Substitutions in a nanobody against a sporulation protein

The starting design was a 118-residue nanobody (VHH), modelled with all three CDRs against a helix, some strands and the adjoining loops of its target, a sporulation protein.

Target: MTESIAELLAGLQVQRVRAGTGLRLELSGSVTVLVDSDFRLLAAGGVEHFYPQLGTGVSGGLAVLTGSRLTGAAVSPAGGLELAFDSGRRLVVPPDTAEHPWQIIGPDGPLFTAEPGGYLTG

Starting nanobody: QVQLQESGGGLVQAGGSLRLSCTTSGFTGSKYFISWFRQAPGEEREFVGRIFTGLGFTRYADSVKGRFTISRDNAKNTFYLQMNSLKTEDTAVYYCAAYDLKSSRRYWGQGTQVTVSS

Predicted complex (target, then binder):
């Protein structure tokens, strides 16, 4: 499962970053990563924490992802998602007891959905 | 240039099975979704299912889940839609499509008619 996600996402470029009740990374190929739980953005200069349930919008830290290209992706055994970018940044979505901490949506509908407790459906 | 050709359509009785083929050419090393769509007269085109050309993960519309299966031959130039337990509601023109993830371009075949009689 993690190999399929890594193969799908590698090389795709972030075309738009949108935030509202969650994070929406719109990638090339009409592939979208949705994050509906807390997440972190890691860079050489530190870690920025995001709490979508608090209604925060796109910040300067998130806006920098636009134009960057995914170099890797991994799903942890507990169901967390990690994305690596060509800038050296990493987006980390920890596993969560919420219904769907993250999803990957393709041009014709959902591709992968993280369930509470680390179970993946797709 | 990317080209797709459907074949294997025809008349079949309800409860029967049919296998459609999609022969592809012109893929240039990009990542593709190969999808099946269908369109009945007077209706919008409906997603049926897809396969990713990489590791081959699949997804199906709820209306066909458990009855239809997408597969690929070992030569990697032909994709199949195996349709089992056919219903009269499955009557449609079936289209094979390729979606290039790099370019965001979609390519269509010309369609093959499937008619399910009661």
């Amino acid at each position: 499962m993690t190999e399929s996600i890594a193969e799908l996402l590698a090389g795709l470029q972030v075309q738009r970053v949108r935030a509202g009740t969650g994070l929406r990374l719109e990638l090339s190929g009409s592939v979208t990563v949705l994050v509906d739980s807390d997440f972190r953005l890691l860079a050489a200069g530190g870690v920025e924490h995001f709490y979508p349930q608090l209604g925060t919008g796109v910040s300067g830290g998130l806006a920098v992802l636009t134009g960057s290209r995914l170099t890797g992706a991994a799903v942890s055994p507990a169901g967390g998602l990690e994305l690596a970018f060509d800038s050296g940044r990493r987006l980390v979505v920890p596993p969560d007891t919420a219904e769907h901490p993250w999803q990957i949506i393709g041009p014709d509908g959902p591709l992968f959905t993280a369930e509470p407790g680390g179970y993946l459906t797709g | 240039q990317v080209q797709l050709q459907e074949s294997g359509g025809g008349l079949v009785q309800a409860g029967g099975s049919l296998r459609l083929s999609c022969t592809t050419s012109g893929f240039t090393g990009s990542k593709y979704f190969i999808s099946w769509f269908r369109q009945a007269p007077g209706e919008e085109r409906e997603f049926v299912g897809r396969i990713f050309t990489g590791l081959g993960f699949t997804r199906y519309a709820d209306s066909v889940k458990g009855r239809f299966t997408i597969s690929r031959d070992n030569a990697k130039n032909t994709f199949y839609l195996q349709m089992n337990s056919l219903k009269t509601e499955d009557t449609a023109v079936y289209y094979c499509a390729a979606y290039d993830l790099k370019s965001s371009r979609r390519y269509w075949g010309q369609g093959t008619q499937v008619t399910v009689s009661s």

The binder's Phe33, Phe52, Leu55 and Phe57 covered a patch around target Ser4, Leu8, Leu111 and Phe112. CDR3 lay over target Gly29, and framework Phe47 rested on target Asp108. Numbering is sequential along each chain, not Kabat or IMGT. All structures and effects came from comparing computed predictions, and none was measured.

1. Arginine 106 to histidine changed a CDR3 residue that formed a salt bridge with target Asp108. Predicted binding was weaker. No reliable pose emerged, but a shorter, mostly neutral histidine would probably lose that pairing.

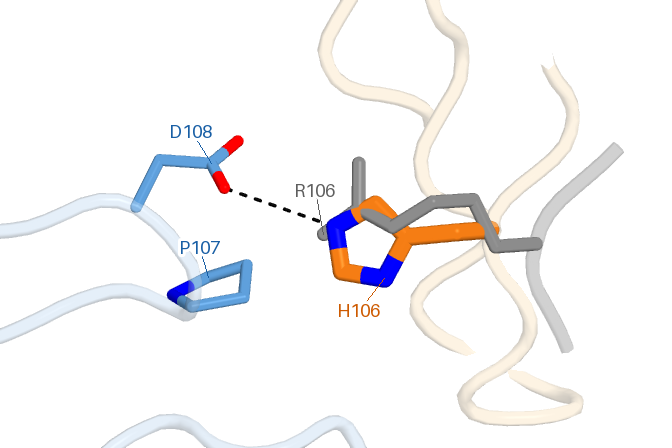
Arginine 106 to histidine near target Pro107 and Asp108, with the old side chain gray, the new one orange and target residues blue. Throughout, dashed lines are the polar contacts of just the one model drawn; the description keeps to bonds found in a majority of the models.

2. Phenylalanine 57 to threonine came with arginine 106 to phenylalanine, replacing a CDR2 ring on target Ser4 and Phe112 and the partner of Asp108. Predicted affinity fell. The placement was uncertain, and neither substitution could be singled out.

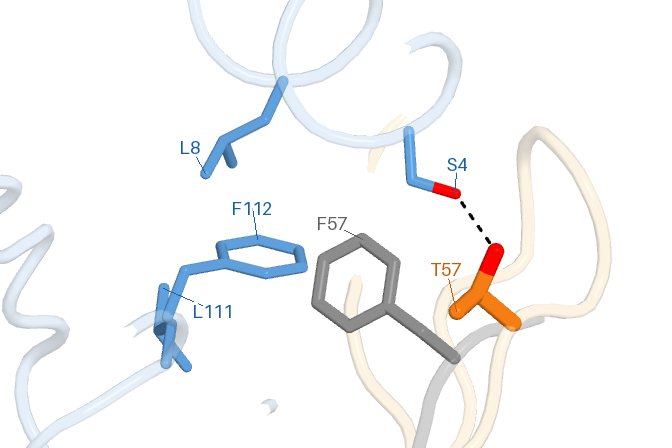
Phenylalanine 57 to threonine near target Ser4, Leu8 and Phe112.

3. This mutant combined phenylalanine 52 to leucine with tyrosine 99 to serine. Phe52 in CDR2 had touched target Glu7 and Leu8, while Tyr99 in CDR3 lay against Gly29 and Pro107 and hydrogen-bonded to Ser30 and the Gly29 backbone. Predicted binding was about the same, with no dependable structure to explain why.

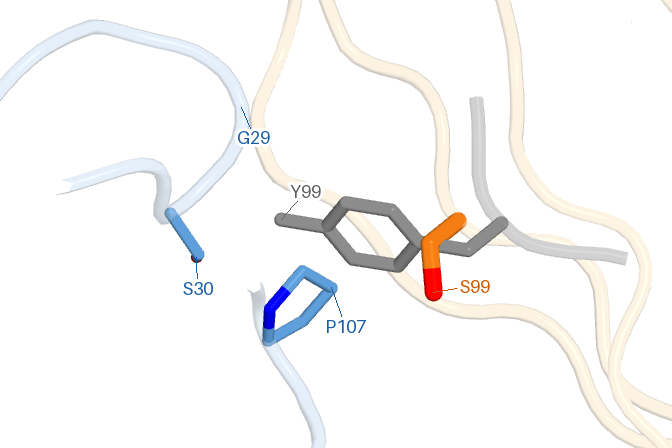
Tyrosine 99 to serine near target Gly29, Ser30 and Pro107.

4. Phenylalanine 57 to leucine and tyrosine 99 to leucine replaced the rings at target Ser4 and Phe112 and at Gly29, Ser30 and Pro107. Predicted affinity held roughly level. Leu57 kept only Phe112 and Leu99 only Pro107, while binder Leu101 gained a backbone hydrogen bond to target Ser28. Gains and losses may have cancelled.

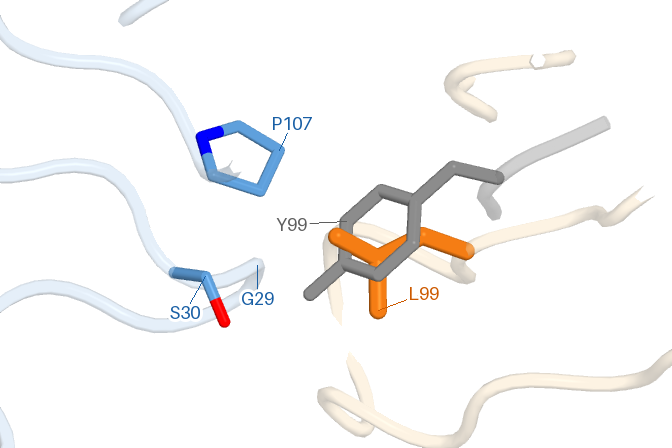
Tyrosine 99 to leucine near target Gly29, Ser30 and Pro107.

5. Lysine 31 to methionine accompanied tyrosine 99 to asparagine. Lys31 in CDR1 had hydrogen-bonded to the target backbone at Glu7, Leu8 and Ala10, and Tyr99 at Gly29. The pair was computed to be unfavorable. Its contacts were unresolved, though methionine cannot donate lysine's hydrogen bonds.

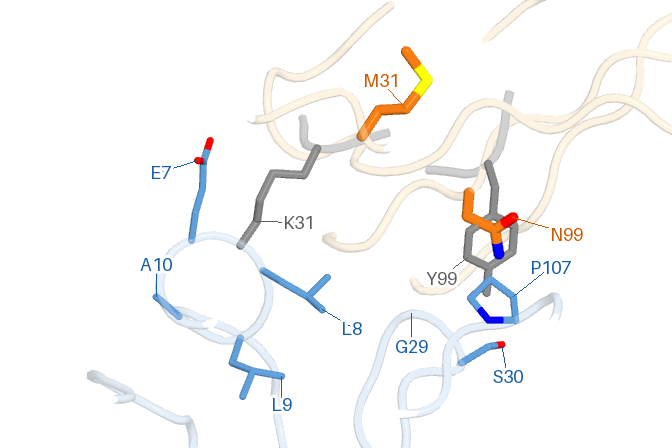
Lysine 31 to methionine and tyrosine 99 to asparagine near target Glu7, Ala10 and Gly29.

6. Phenylalanine 33 to proline was paired with arginine 59 to tyrosine. Phe33 in CDR1 had contacted target Leu8, Pro107 and Leu111, and Arg59 in CDR2 had bonded to the Pro110 backbone. Predicted binding weakened. No trustworthy pose resulted, so lost packing or a distorted loop remained guesses.

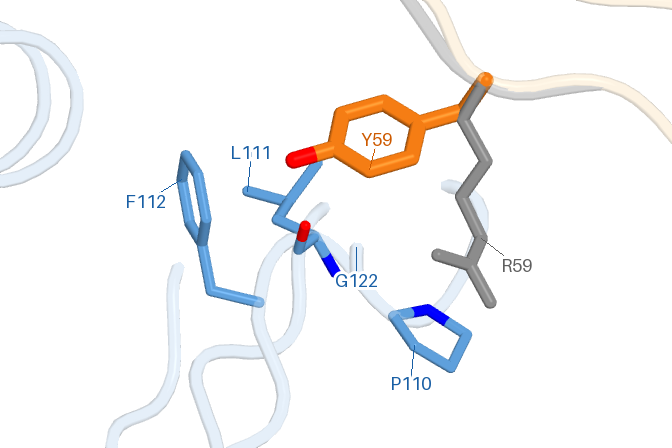
Arginine 59 to tyrosine, laid onto the earlier pose, near target Pro110 and Phe112.

7. Arginine 106 to lysine kept the positive charge facing target Asp108. Predicted affinity dropped. The geometry was unclear, but together with the histidine result this suggested that arginine's reach or shape mattered in this design.

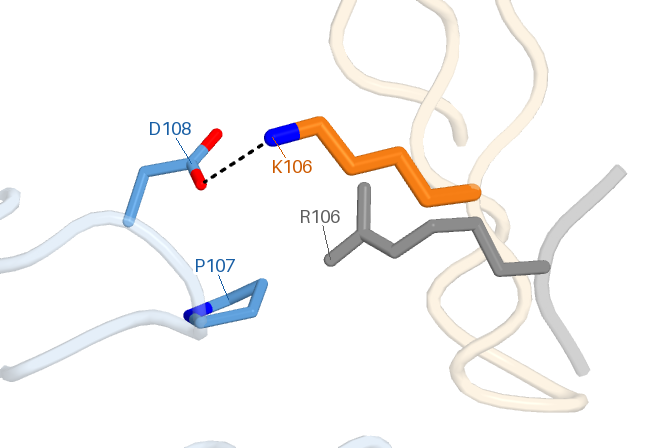
Arginine 106 to lysine near target Pro107 and Asp108.

8. Arginine 59 to tyrosine and tyrosine 99 to glutamate altered the residues bonded to target Pro110 and to Gly29 and Ser30. The mutant was computed to be unfavorable. It could not be placed reliably, and either substitution might have been responsible.

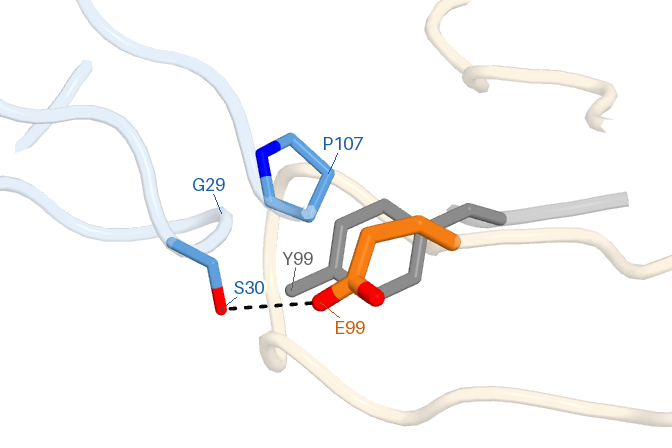
Tyrosine 99 to glutamate near target Gly29, Ser30 and Pro107.

9. Arginine 59 to methionine removed the group that hydrogen-bonded to target Pro110. Predicted binding hardly changed. That bond may have been dispensable, although no firm pose supported the idea.

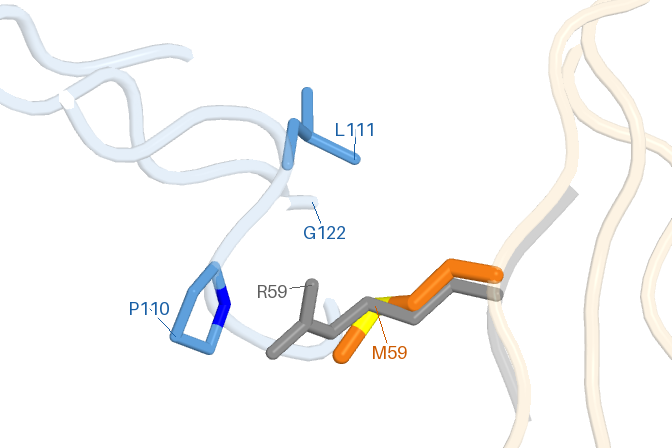
Arginine 59 to methionine near target Pro110 and Leu111.

10. Leucine 55 to isoleucine reshaped a CDR2 residue that touched target Glu3 and Ser4 and bonded through its backbone to Glu7. Predicted affinity stayed about level, with the new contacts undetermined. The starting design remained the current lead.

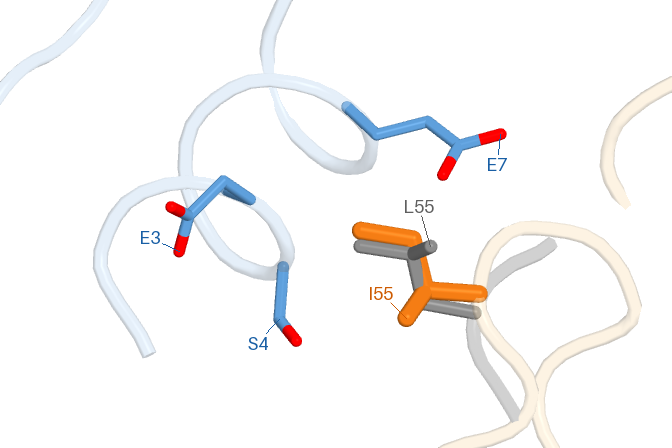
Leucine 55 to isoleucine near target Glu3, Ser4 and Glu7.

11. Leucine 55 to isoleucine, at the target helix, was joined by lysine 102 to leucine, at a CDR3 position without a stable contact. Predicted binding was stronger, and both entered the current lead. Ile55 lay against target Glu3 and Glu7, and Leu102 grazed Gly11 and Leu12. Since Ile55 alone was neutral, Leu102 probably made the difference, perhaps by suiting that nonpolar edge.

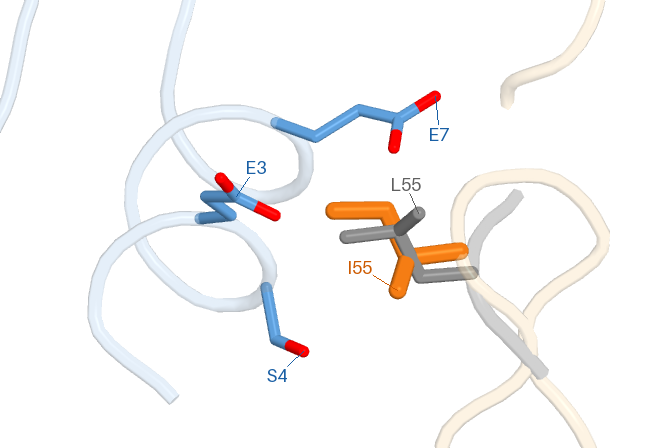
Leucine 55 to isoleucine beside target Glu3, Ser4 and Glu7.

12. Phenylalanine 57 to leucine replaced a ring that now touched target Ser4, Leu8 and Phe112. Predicted affinity fell. The pose was uncertain, but leucine may have covered less of the patch in this background.

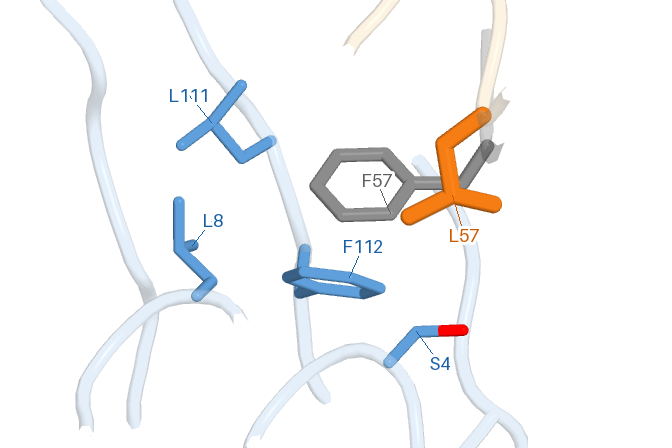
Phenylalanine 57 to leucine near target Ser4, Leu8 and Phe112.

13. Tyrosine 99 to leucine removed the hydroxyl-bearing ring at target Gly29, Ser30 and Pro107. Predicted affinity rose sharply, making this the current lead. Leu99 still contacted Gly29 and Pro107, and the salt bridge to target Asp108 passed from binder Arg106 to Arg50. A compact hydrophobe apparently fitted better, a benefit that Leu57 or the different background may have hidden in mutant 4.

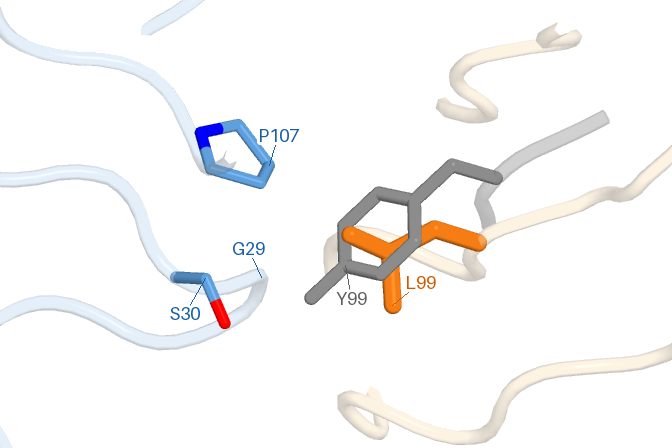
Tyrosine 99 to leucine beside target Gly29, Ser30 and Pro107.

14. Leucine 101 to isoleucine altered a CDR3 residue that sat on target Gly29 and used its backbone to bond to Ser28 and Gly29. Predicted binding was much weaker. Ile101 kept those contacts and added Leu12, while binder Lys31 lost its bond to target Leu8. That hardly explained so large a drop, though branching nearer the backbone may have fitted poorly.

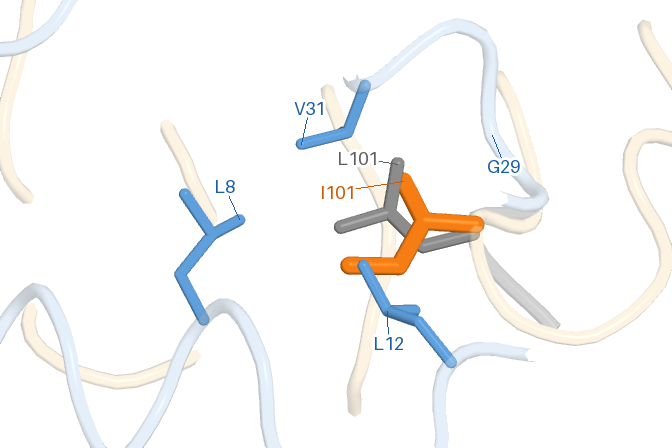
Leucine 101 to isoleucine near target Leu12, Gly29 and Val31.

15. Phenylalanine 52 to lysine came with serine 104 to tyrosine. Phe52 had covered target Glu7 and Leu8, and Ser104 in CDR3 had bonded to Gln15 and the Gly29 backbone. The pair was computed to be strongly unfavorable. Without a credible pose, charge beside Leu8 and crowding near Gly29 were both possible causes.

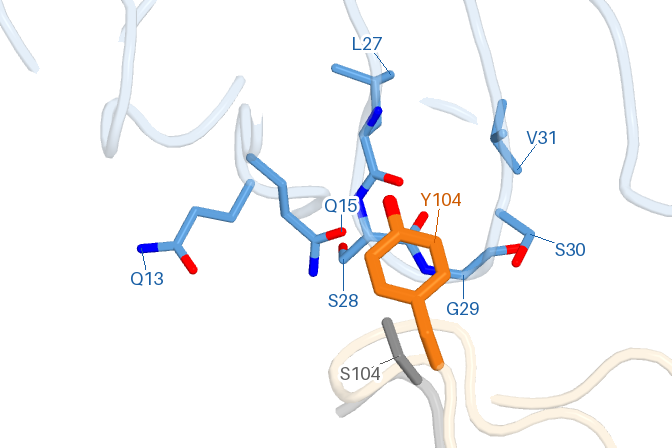
Serine 104 to tyrosine, laid onto the earlier pose, near target Gln15 and Gly29.

16. Phenylalanine 52 to tyrosine and phenylalanine 57 to leucine changed the rings over target Ser4, Glu7, Leu8 and Phe112. Predicted binding strengthened, and both joined the current lead. Tyr52 kept its packing and hydrogen-bonded to Glu7, Leu57 met Leu111 and Phe112, and binder Lys31 gained a salt bridge to Glu7. Engaging that acid plausibly helped, but Tyr52 was never tried alone.

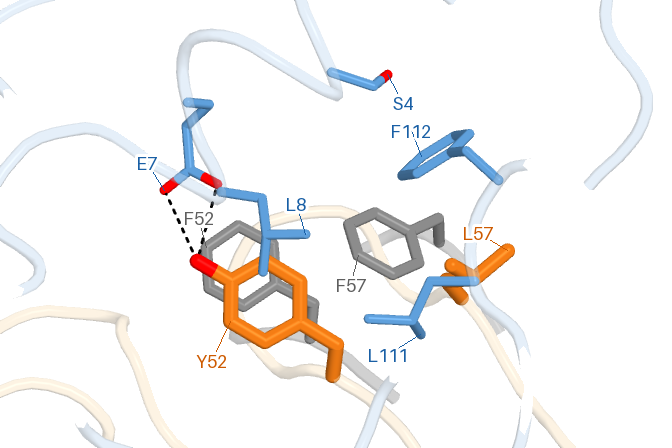
Phenylalanine 52 to tyrosine and phenylalanine 57 to leucine near target Glu7, Leu111 and Phe112.

17. Arginine 105 to glutamate reversed a CDR3 charge that had no lasting target contact. Predicted affinity was essentially unchanged, and the substitution was not kept. Glu105 also stayed off the target, which probably explained the indifference.

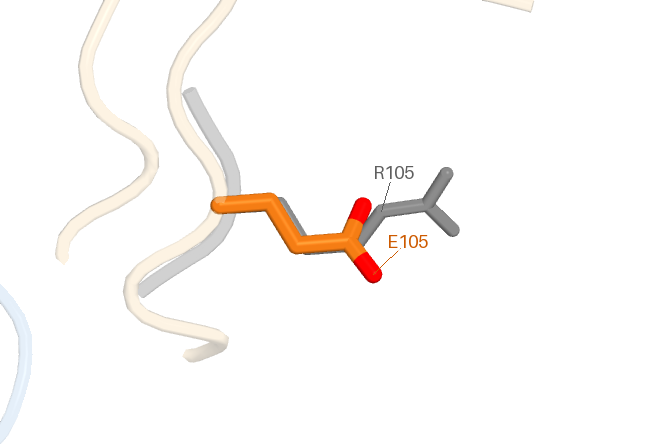
Arginine 105 to glutamate, with no target residue close enough to draw.

18. Glycine 54 to histidine and leucine 99 to alanine changed a CDR2 residue brushing target Glu7 and the side chain on Gly29 and Pro107. Predicted affinity fell steeply. His54 reached Glu7 and Leu8, but Ala99 lost steady contact and binder Lys31 lost its salt bridge. Either an emptied space or crowding at the helix could have been costly.

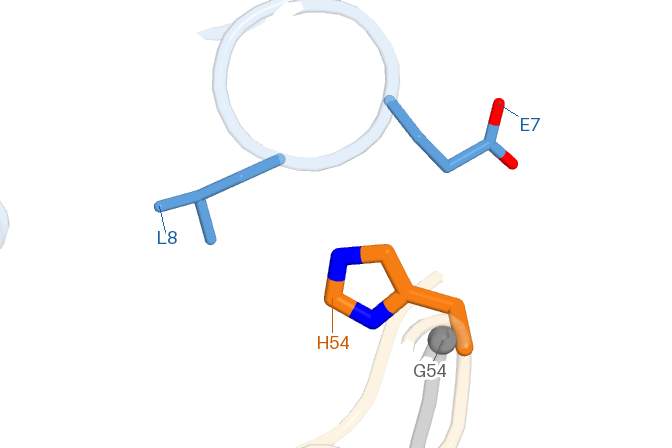
Glycine 54 to histidine near target Glu7 and Leu8.

19. Glycine 54 to alanine, beside target Glu7, accompanied serine 104 to aspartate, at the residue bonded to Gln15 and Gly29. Predicted binding was far weaker. Both positions kept their contacts, but target Glu7 lost its salt bridge with binder Lys31 and its hydrogen bond with Tyr52. The added methyl may have disturbed that network, or the aspartate may have been costly to bury.

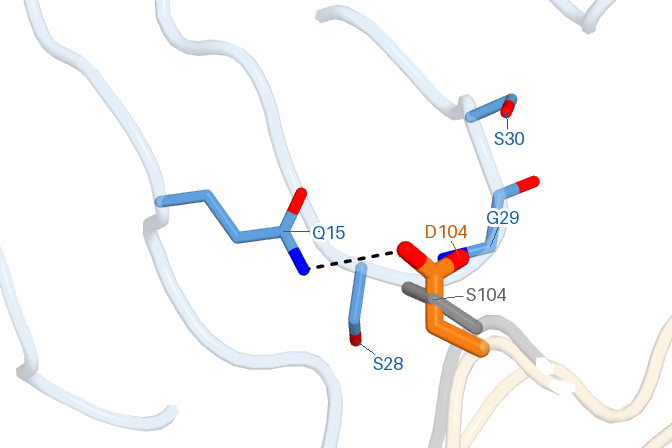
Serine 104 to aspartate near target Gln15 and Gly29.

The best design was mutant 16, carrying Tyr52, Ile55, Leu57, Leu99 and Leu102. Its predicted binding was far stronger than the starting design's, and its interface was modelled with moderate confidence.

Final nanobody: QVQLQESGGGLVQAGGSLRLSCTTSGFTGSKYFISWFRQAPGEEREFVGRIYTGIGLTRYADSVKGRFTISRDNAKNTFYLQMNSLKTEDTAVYYCAALDLLSSRRYWGQGTQVTVSS

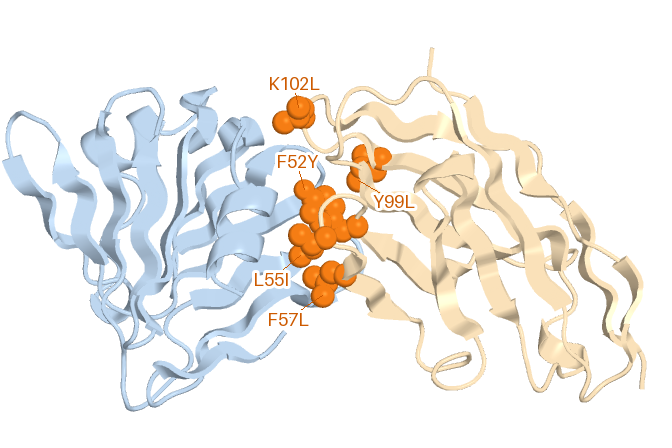
The final complex, with the target pale blue, the binder pale orange and side chains that differ from the start as orange spheres.

At the target helix, the predictions favored polar partners for Glu7 alongside cover for Leu8, supplied by binder Lys31 and Tyr52. On the nonpolar patch around target Leu111 and Phe112 they favored hydrophobes at binder positions 33 and 57, although Leu57 was part of a gain only alongside Tyr52. In CDR3 they favored Leu99 against target Gly29 and Pro107, Leu101 with its backbone bonded to Ser28 and Gly29, and Leu102 near Gly11, with the small, polar Ser104 retained at target Gln15.

The predictions argued against isoleucine at binder position 101 and, in the starting design, against replacing Arg106. Enlarging Gly54 or Ser104, shrinking Leu99 to alanine and putting lysine at position 52 also looked risky, though each was tried only as half of a pair.